Scientist: An exposed strand edge offers backbone hydrogen bonds, but water competes for them, so a binder must also suit the greasy and polar side chains nearby. That is the problem posed by this DUF4325 domain-containing protein from Candidatus Nitrosocosmicus oleophilus.

The target is: MIAIHVIFIRDFISEDLKIKKSAATLVEKLIEDIPSNDIIIDFSNVNSITPEFVHQYLISKRKIKKEIHEVNLPSYVESIISKAQKSIKVT

The starting 89-residue minibinder is: RFRRFFASADRRLISLMIVIDPNDDGSRTYTFDFEFKDEDGNPFRLTVEYTIDADGNTSQDLYGDYYDDPELRADAEAYADQTVAQLAQ

This is the structural model for those sequences.
Amino acid sequence: MIAIHVIFIRDFISEDLKIKKSAATLVEKLIEDIPSNDIIIDFSNVNSITPEFVHQYLISKRKIKKEIHEVNLPSYVESIISKAQKSIKVT
Amino acid sequence: RFRRFFASADRRLISLMIVIDPNDDGSRTYTFDFEFKDEDGNPFRLTVEYTIDADGNTSQDLYGDYYDDPELRADAEAYADQTVAQLAQ
């Protein structure tokens, strides 16, 4: 049995994911305090995302030990995340 | 086109938990426990039990409030189908 808590990121932040501090707060404060070790972040109904938000999101994920799964990503969101992951890996 | 789930203003999704259970017969059940609020702020719950048997056949059962509402049912079934497909990879 695995229990997974689902976070709809639009409901917790916005349909427009622009602000770096909101990414950090979501991951480092809200998600860290959830008792589950497995978290789904659902990107349904997200309208836009900035590279700056994604960069902070990925940095913040590296600071916590939970298993985070992203689901239901719009194609362009997935592309921006992929590019940011490659950029962080290099540095 | 991406699908918008639970976009209705009349029913707002509050929380979702997914429990994954392997069964003794080789099947696996994903239980989606949805909590919503209606227009008046009253909470209601809907459960989708999504099972993949040992041969890969899928089935769903819905329980709870408004389980026979066609719009809500269609959203819950489609969300479960799409999410399980991503989790089972």

Colleague: All structures and binding outcomes here are predicted, not measured. The binder's first strand pairs with target Ile2, Ile4 and Val6, while a loop and a helix add contacts. Each candidate is compared with its parent, the best design so far.

Scientist: Binder loop residue Phe5 makes a backbone hydrogen bond to target Asn45, and strand residue Leu13 touches target Phe8. Does F5Y/L13D do anything to binding?

Colleague: Not really, it's predicted to be neutral, so the parent stays. Both positions lose their contacts, but binder Ile14 reaches target Phe8, perhaps compensating.

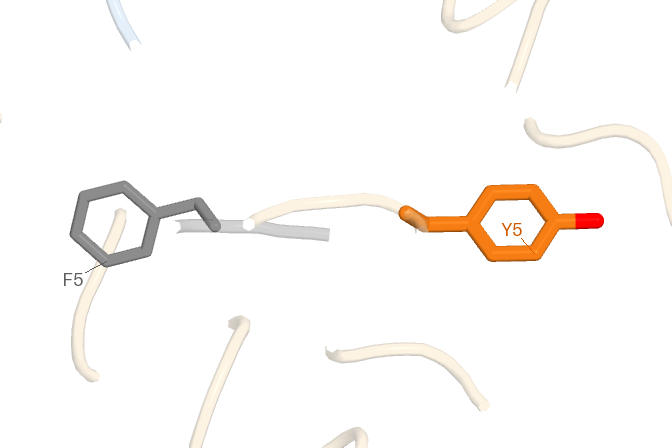
F5Y, with the old binder overlaid on the new pose and no target residue near enough to draw; close-ups show old side chains gray, new ones orange and target residues blue. Only one of the repeated predictions is pictured each time, with dashes for its possible hydrogen bonds; the text follows the consensus of the predictions, so the two can differ.

Scientist: Binder Ile20 pairs with target Ile2, and the helix's Gln86 touches target Val71 and hydrogen-bonds to Asn72. Would I20A/Q86A be worth keeping?

Colleague: Not especially; predicted binding barely changes. Ala20 preserves the backbone pairing and Ala86 only grazes Val71. Binder Phe2 gains target Phe43, Val46 and Asn47, possibly offsetting the lost hydrogen bonds.

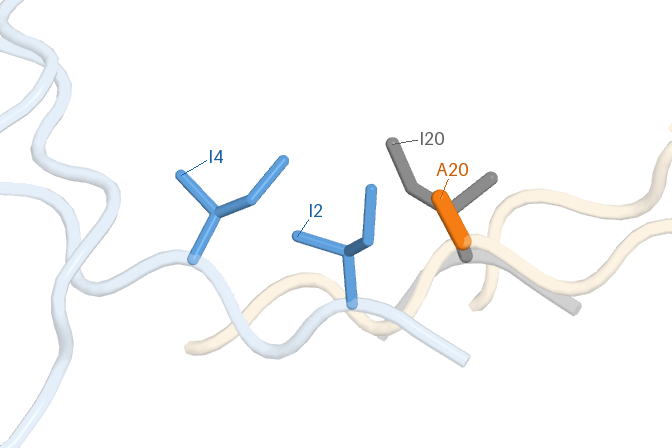
I20A beside target Ile2 and Ile4.

Scientist: Which way does binding move with Q86M, replacing that same glutamine beside target Val71 and Asn72?

Colleague: Upward: predicted binding improves, making this the parent. Met86 brushes target Ile40, His69 and Val71, and binder Phe2 again gains its contacts. Those also appear in the neutral alanine candidate, so methionine's longer nonpolar side chain may be what helps.

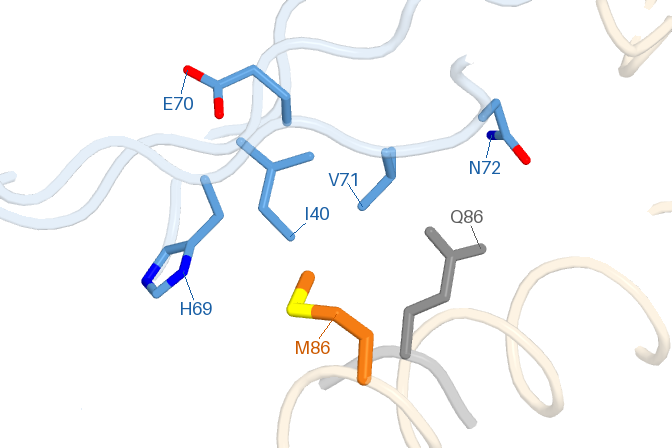
Q86M among target Ile40, His69, Val71 and Asn72.

Scientist: Binder Phe2 now nestles among target Phe43, Val46, Asn47, Ile49, Pro74 and Val77. Does F2N affect binding at all?

Colleague: Yes, it greatly weakens predicted binding. Asn2 hydrogen-bonds to the target's Val46 backbone, but binder Arg3 and Arg4 lose hydrogen bonds. A small amide probably cannot fill this largely hydrophobic pocket and anchor the loop.

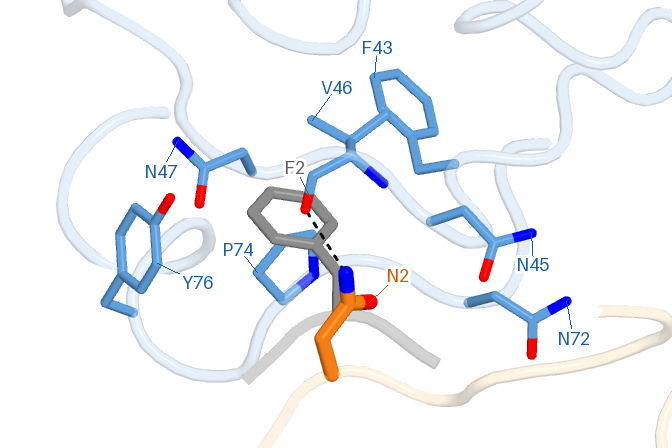
F2N near target Phe43, Val46, Asn47 and Pro74.

Scientist: Binder Arg3 pairs with target Asn45 through the backbone and touches Asn72; binder Pro22 grazes target Met1. Is R3L/P22V worth adopting?

Colleague: No, computed binding declines sharply. Leu3 keeps both contacts, Val22 has no lasting partner, and binder Phe6 and Asp21 lose target Phe8 and Met1, respectively. These modest shifts don't readily explain the drop.

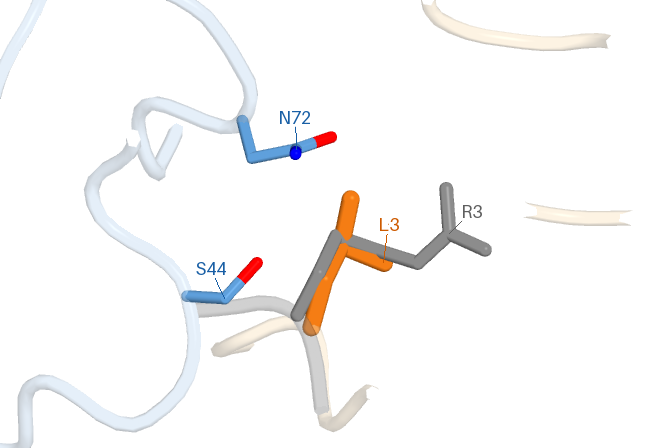
R3L beside target Ser44 and Asn72.

Scientist: Binder Phe6 rests against target Phe8, while binder Leu16 pairs with and touches target Val6. Where does F6E/L16I take binding?

Colleague: Steeply downward in the prediction, with no reliable bound arrangement to inspect. A charge beside Phe8 could be costly, but neither change is isolated.

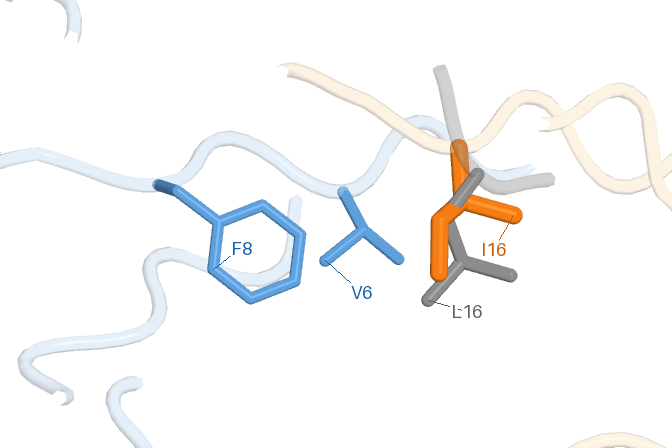
L16I beside target Val6 and Phe8.

Scientist: F6L/L87F replaces that same binder Phe6, along with helix residue Leu87, which touches target Ile4. Is it worth keeping?

Colleague: No, predicted binding is far worse. Leu6 still meets target Phe8, and Phe87 reaches target Ile4, Ile40 and His69, yet binder Phe2 loses pocket contacts. Extra bulk on the helix may shift the binder at the loop's expense.

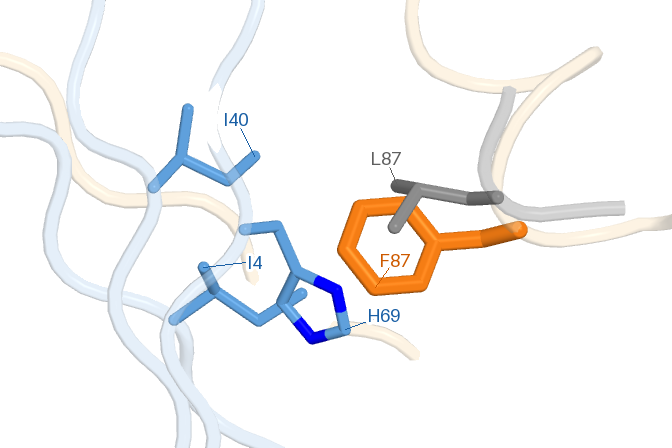
L87F against target Ile4, Ile40 and His69.

Scientist: Does F2Y/L87F do anything, changing the binder's pocket residue and its helix contact with target Ile4?

Colleague: Yes, it weakens modelled binding severely. Phe87 makes the same added contacts. Tyr2 touches target Pro74 and hydrogen-bonds to the Val46 backbone, but loses the other pocket contacts. Its hydroxyl may resist burial, though L87F could also be responsible.

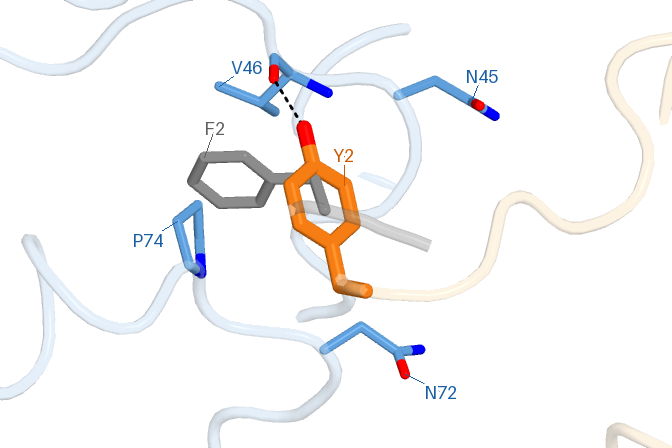
F2Y near target Asn45, Val46, Asn72 and Pro74, with the old binder overlaid on the new pose.

Scientist: In this parent, binder Phe5 touches target Ser44 and Asn72 besides bonding to Asn45, and binder Pro22 skims target Met1. Would you keep F5S/P22Y?

Colleague: No, predicted binding falls a long way. Ser5 holds no stable contact, Tyr22 grazes target Ile2, and binder Phe2 loses part of its pocket. The Phe5 ring may help brace the loop.

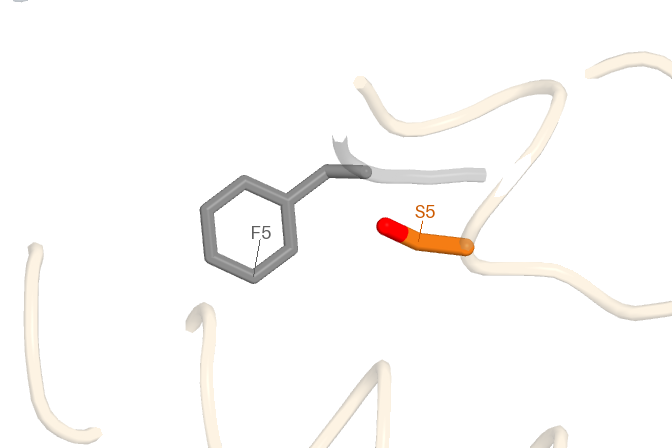
F5S, with the old binder overlaid on the new pose and no target residue near enough to draw.

Scientist: F2M/D21H replaces the binder's pocket ring and Asp21, which touches target Met1. Which direction does binding take?

Colleague: Downward: computed binding deteriorates greatly. Met2 retains only target Asn47, and His21 scarcely reaches Met1. The pocket may need a ring's shape as well as hydrophobicity, although D21H could contribute.

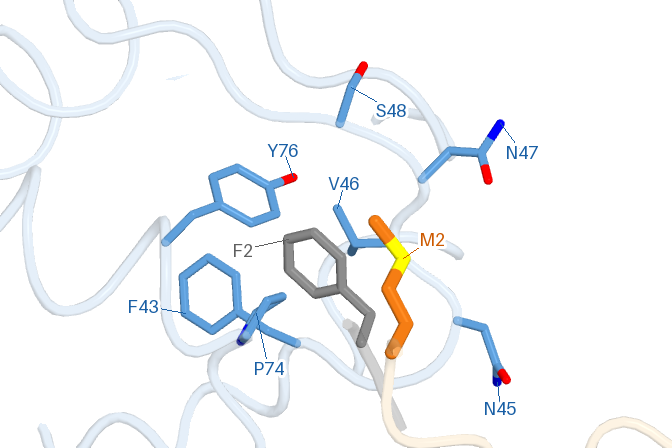
F2M near target Phe43, Val46, Asn47 and Pro74.

Scientist: Binder Gln82 hydrogen-bonds to target Asn72, and binder Met86 brushes target Ile40, His69 and Val71. Does Q82E/M86E matter?

Colleague: Yes, predicted binding is much weaker, and no trustworthy placement emerges. Stripping water from carboxylates beside this partly nonpolar patch is plausibly too expensive.

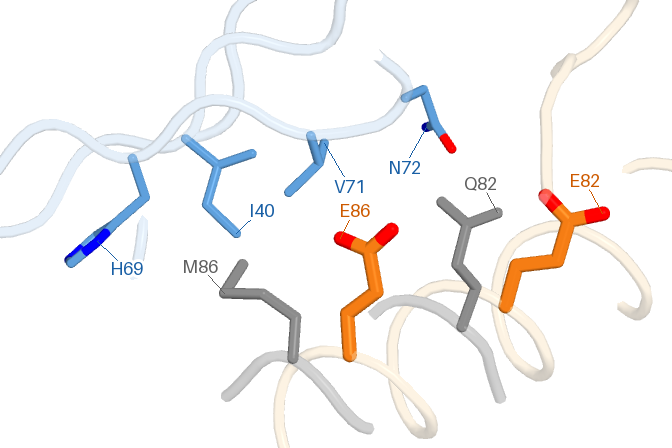
Q82E/M86E near target Ile40, His69, Val71 and Asn72.

Scientist: Binder Leu13 and Leu16 lie against target Phe8 and Val6, respectively. Is L13S/L16I worth adopting?

Colleague: No, modelled binding drops sharply. Ser13 disengages, while Ile16 keeps its Val6 contacts and adds Phe8. Binder Arg11 gains a salt bridge to target Asp11, but binder Phe2 loses pocket contacts, which probably matters more.

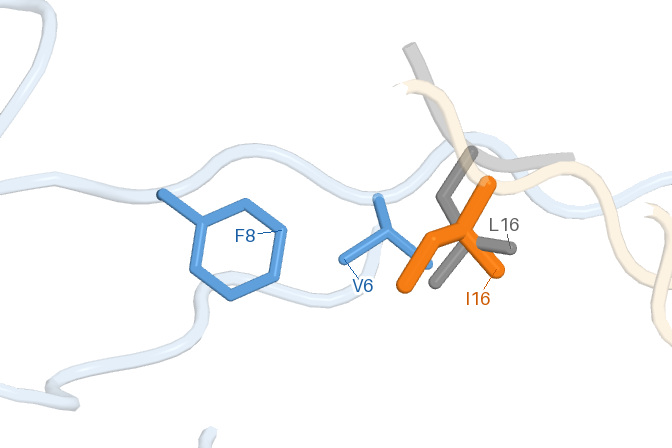
L16I with target Val6 and Phe8.

Scientist: Binder strand residue Ile14 has no consistent target partner. Which way does I14V move binding?

Colleague: Neither way in the prediction, so the parent stays. Val14 also makes no lasting contact, so trimming a carbon presumably costs little.

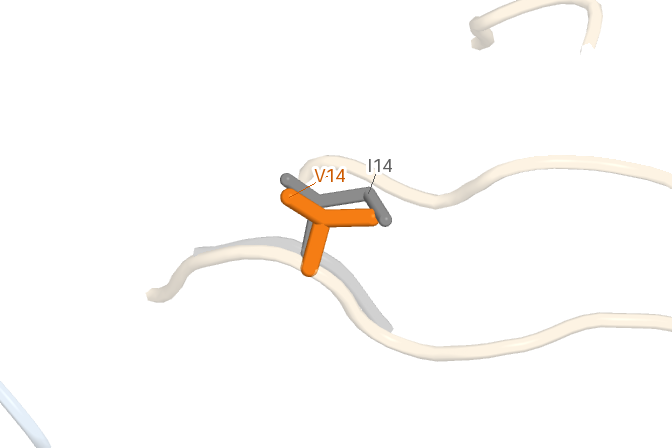
I14V, with no target residue near enough to draw.

Scientist: I14V/M86Y combines that trim with replacing the methionine that skims target Ile40, His69 and Val71. Does it affect binding?

Colleague: Yes, it strengthens predicted binding, and both changes enter the parent. Val14 remains uninvolved, while Tyr86 settles against His69 and Val71. Since I14V alone is neutral, the gain likely comes from the broad ring covering that surface better.

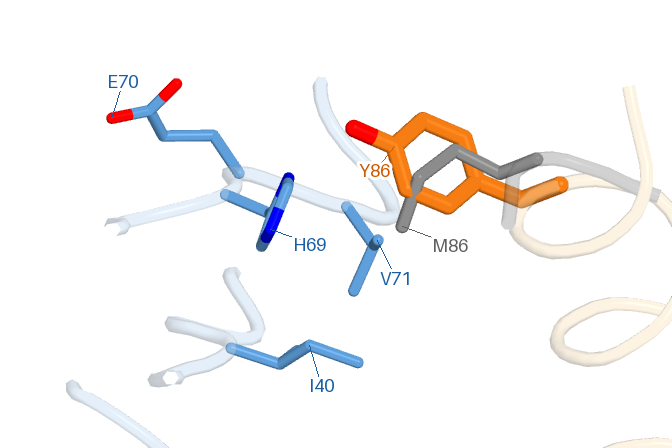
M86Y beside target Ile40, His69, Glu70 and Val71.

Scientist: The pocket around binder Phe2 now includes target Tyr76. Would F2N be worth keeping in this parent?

Colleague: No, predicted binding again declines steeply. Asn2 only grazes target Val46 and Pro74, and neighboring loop contacts are lost. The improved helix apparently cannot replace the anchor.

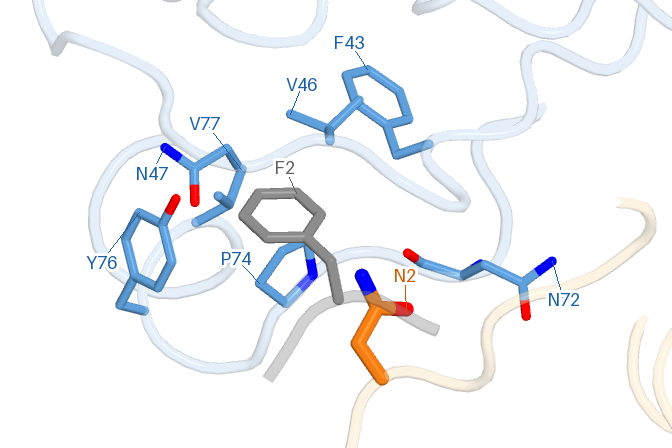
F2N among target Phe43, Val46, Pro74, Tyr76 and Val77.

Scientist: Which direction does binding go with L13P, at the binder leucine touching target Phe8?

Colleague: Downward: predicted binding deteriorates. Pro13 still touches Phe8, but binder Phe5, Phe6 and Tyr86 lose contacts, despite gains elsewhere. Proline's constrained backbone may distort the strand's start.

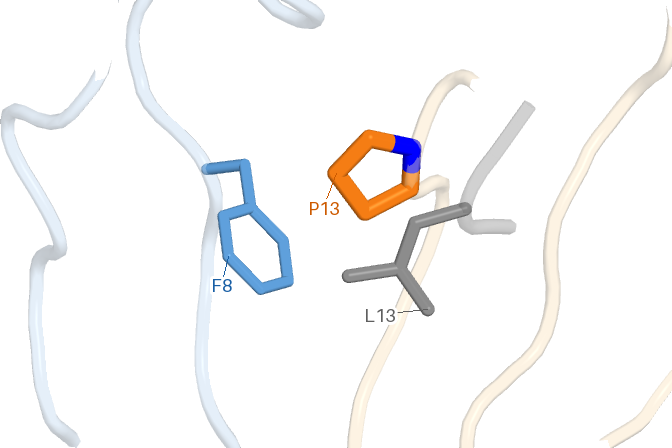
L13P beside target Phe8.

Scientist: Which design comes out best overall?

Colleague: The one carrying I14V/Q86Y relative to the start. It is predicted to bind far better, with a confidently modelled interface.

Its sequence is: RFRRFFASADRRLVSLMIVIDPNDDGSRTYTFDFEFKDEDGNPFRLTVEYTIDADGNTSQDLYGDYYDDPELRADAEAYADQTVAYLAQ

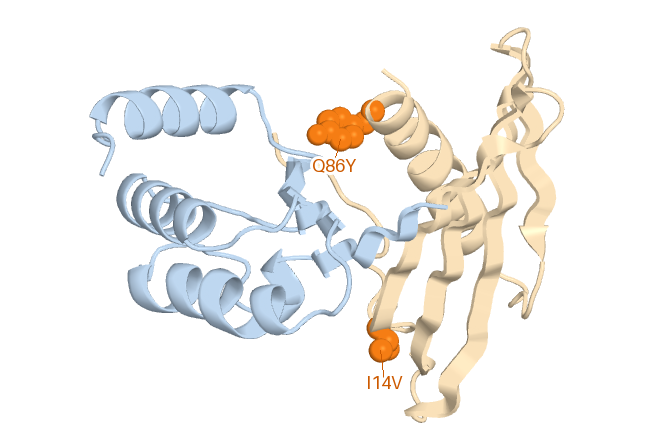
The final complex, with the target pale blue, the binder pale orange and side chains differing from the start as orange spheres.

Scientist: So what does this target want from a binder?

Colleague: The predictions favor phenylalanine at binder position 2, in the pocket around target Phe43, Val46 and Pro74. Binder residues 3 to 5 support it by hydrogen-bonding to target Asn45, and rings at binder positions 5 and 6 probably help. Binder positions 16, 18 and 20 supply backbone pairing, while Leu13 and Tyr79 cover target Phe8. On the binder helix, the favored arrangement has Gln82 bonding to target Asn72, tyrosine at 86 and leucine at 87.

They disfavor asparagine at binder position 2 and proline at 13. Less certainly, because the changes come in pairs, they argue against tyrosine or methionine at 2, acids at 6, 82 and 86, isoleucine at 16 and phenylalanine at 87. Added contacts elsewhere are not expected to pay for unseating binder Phe2.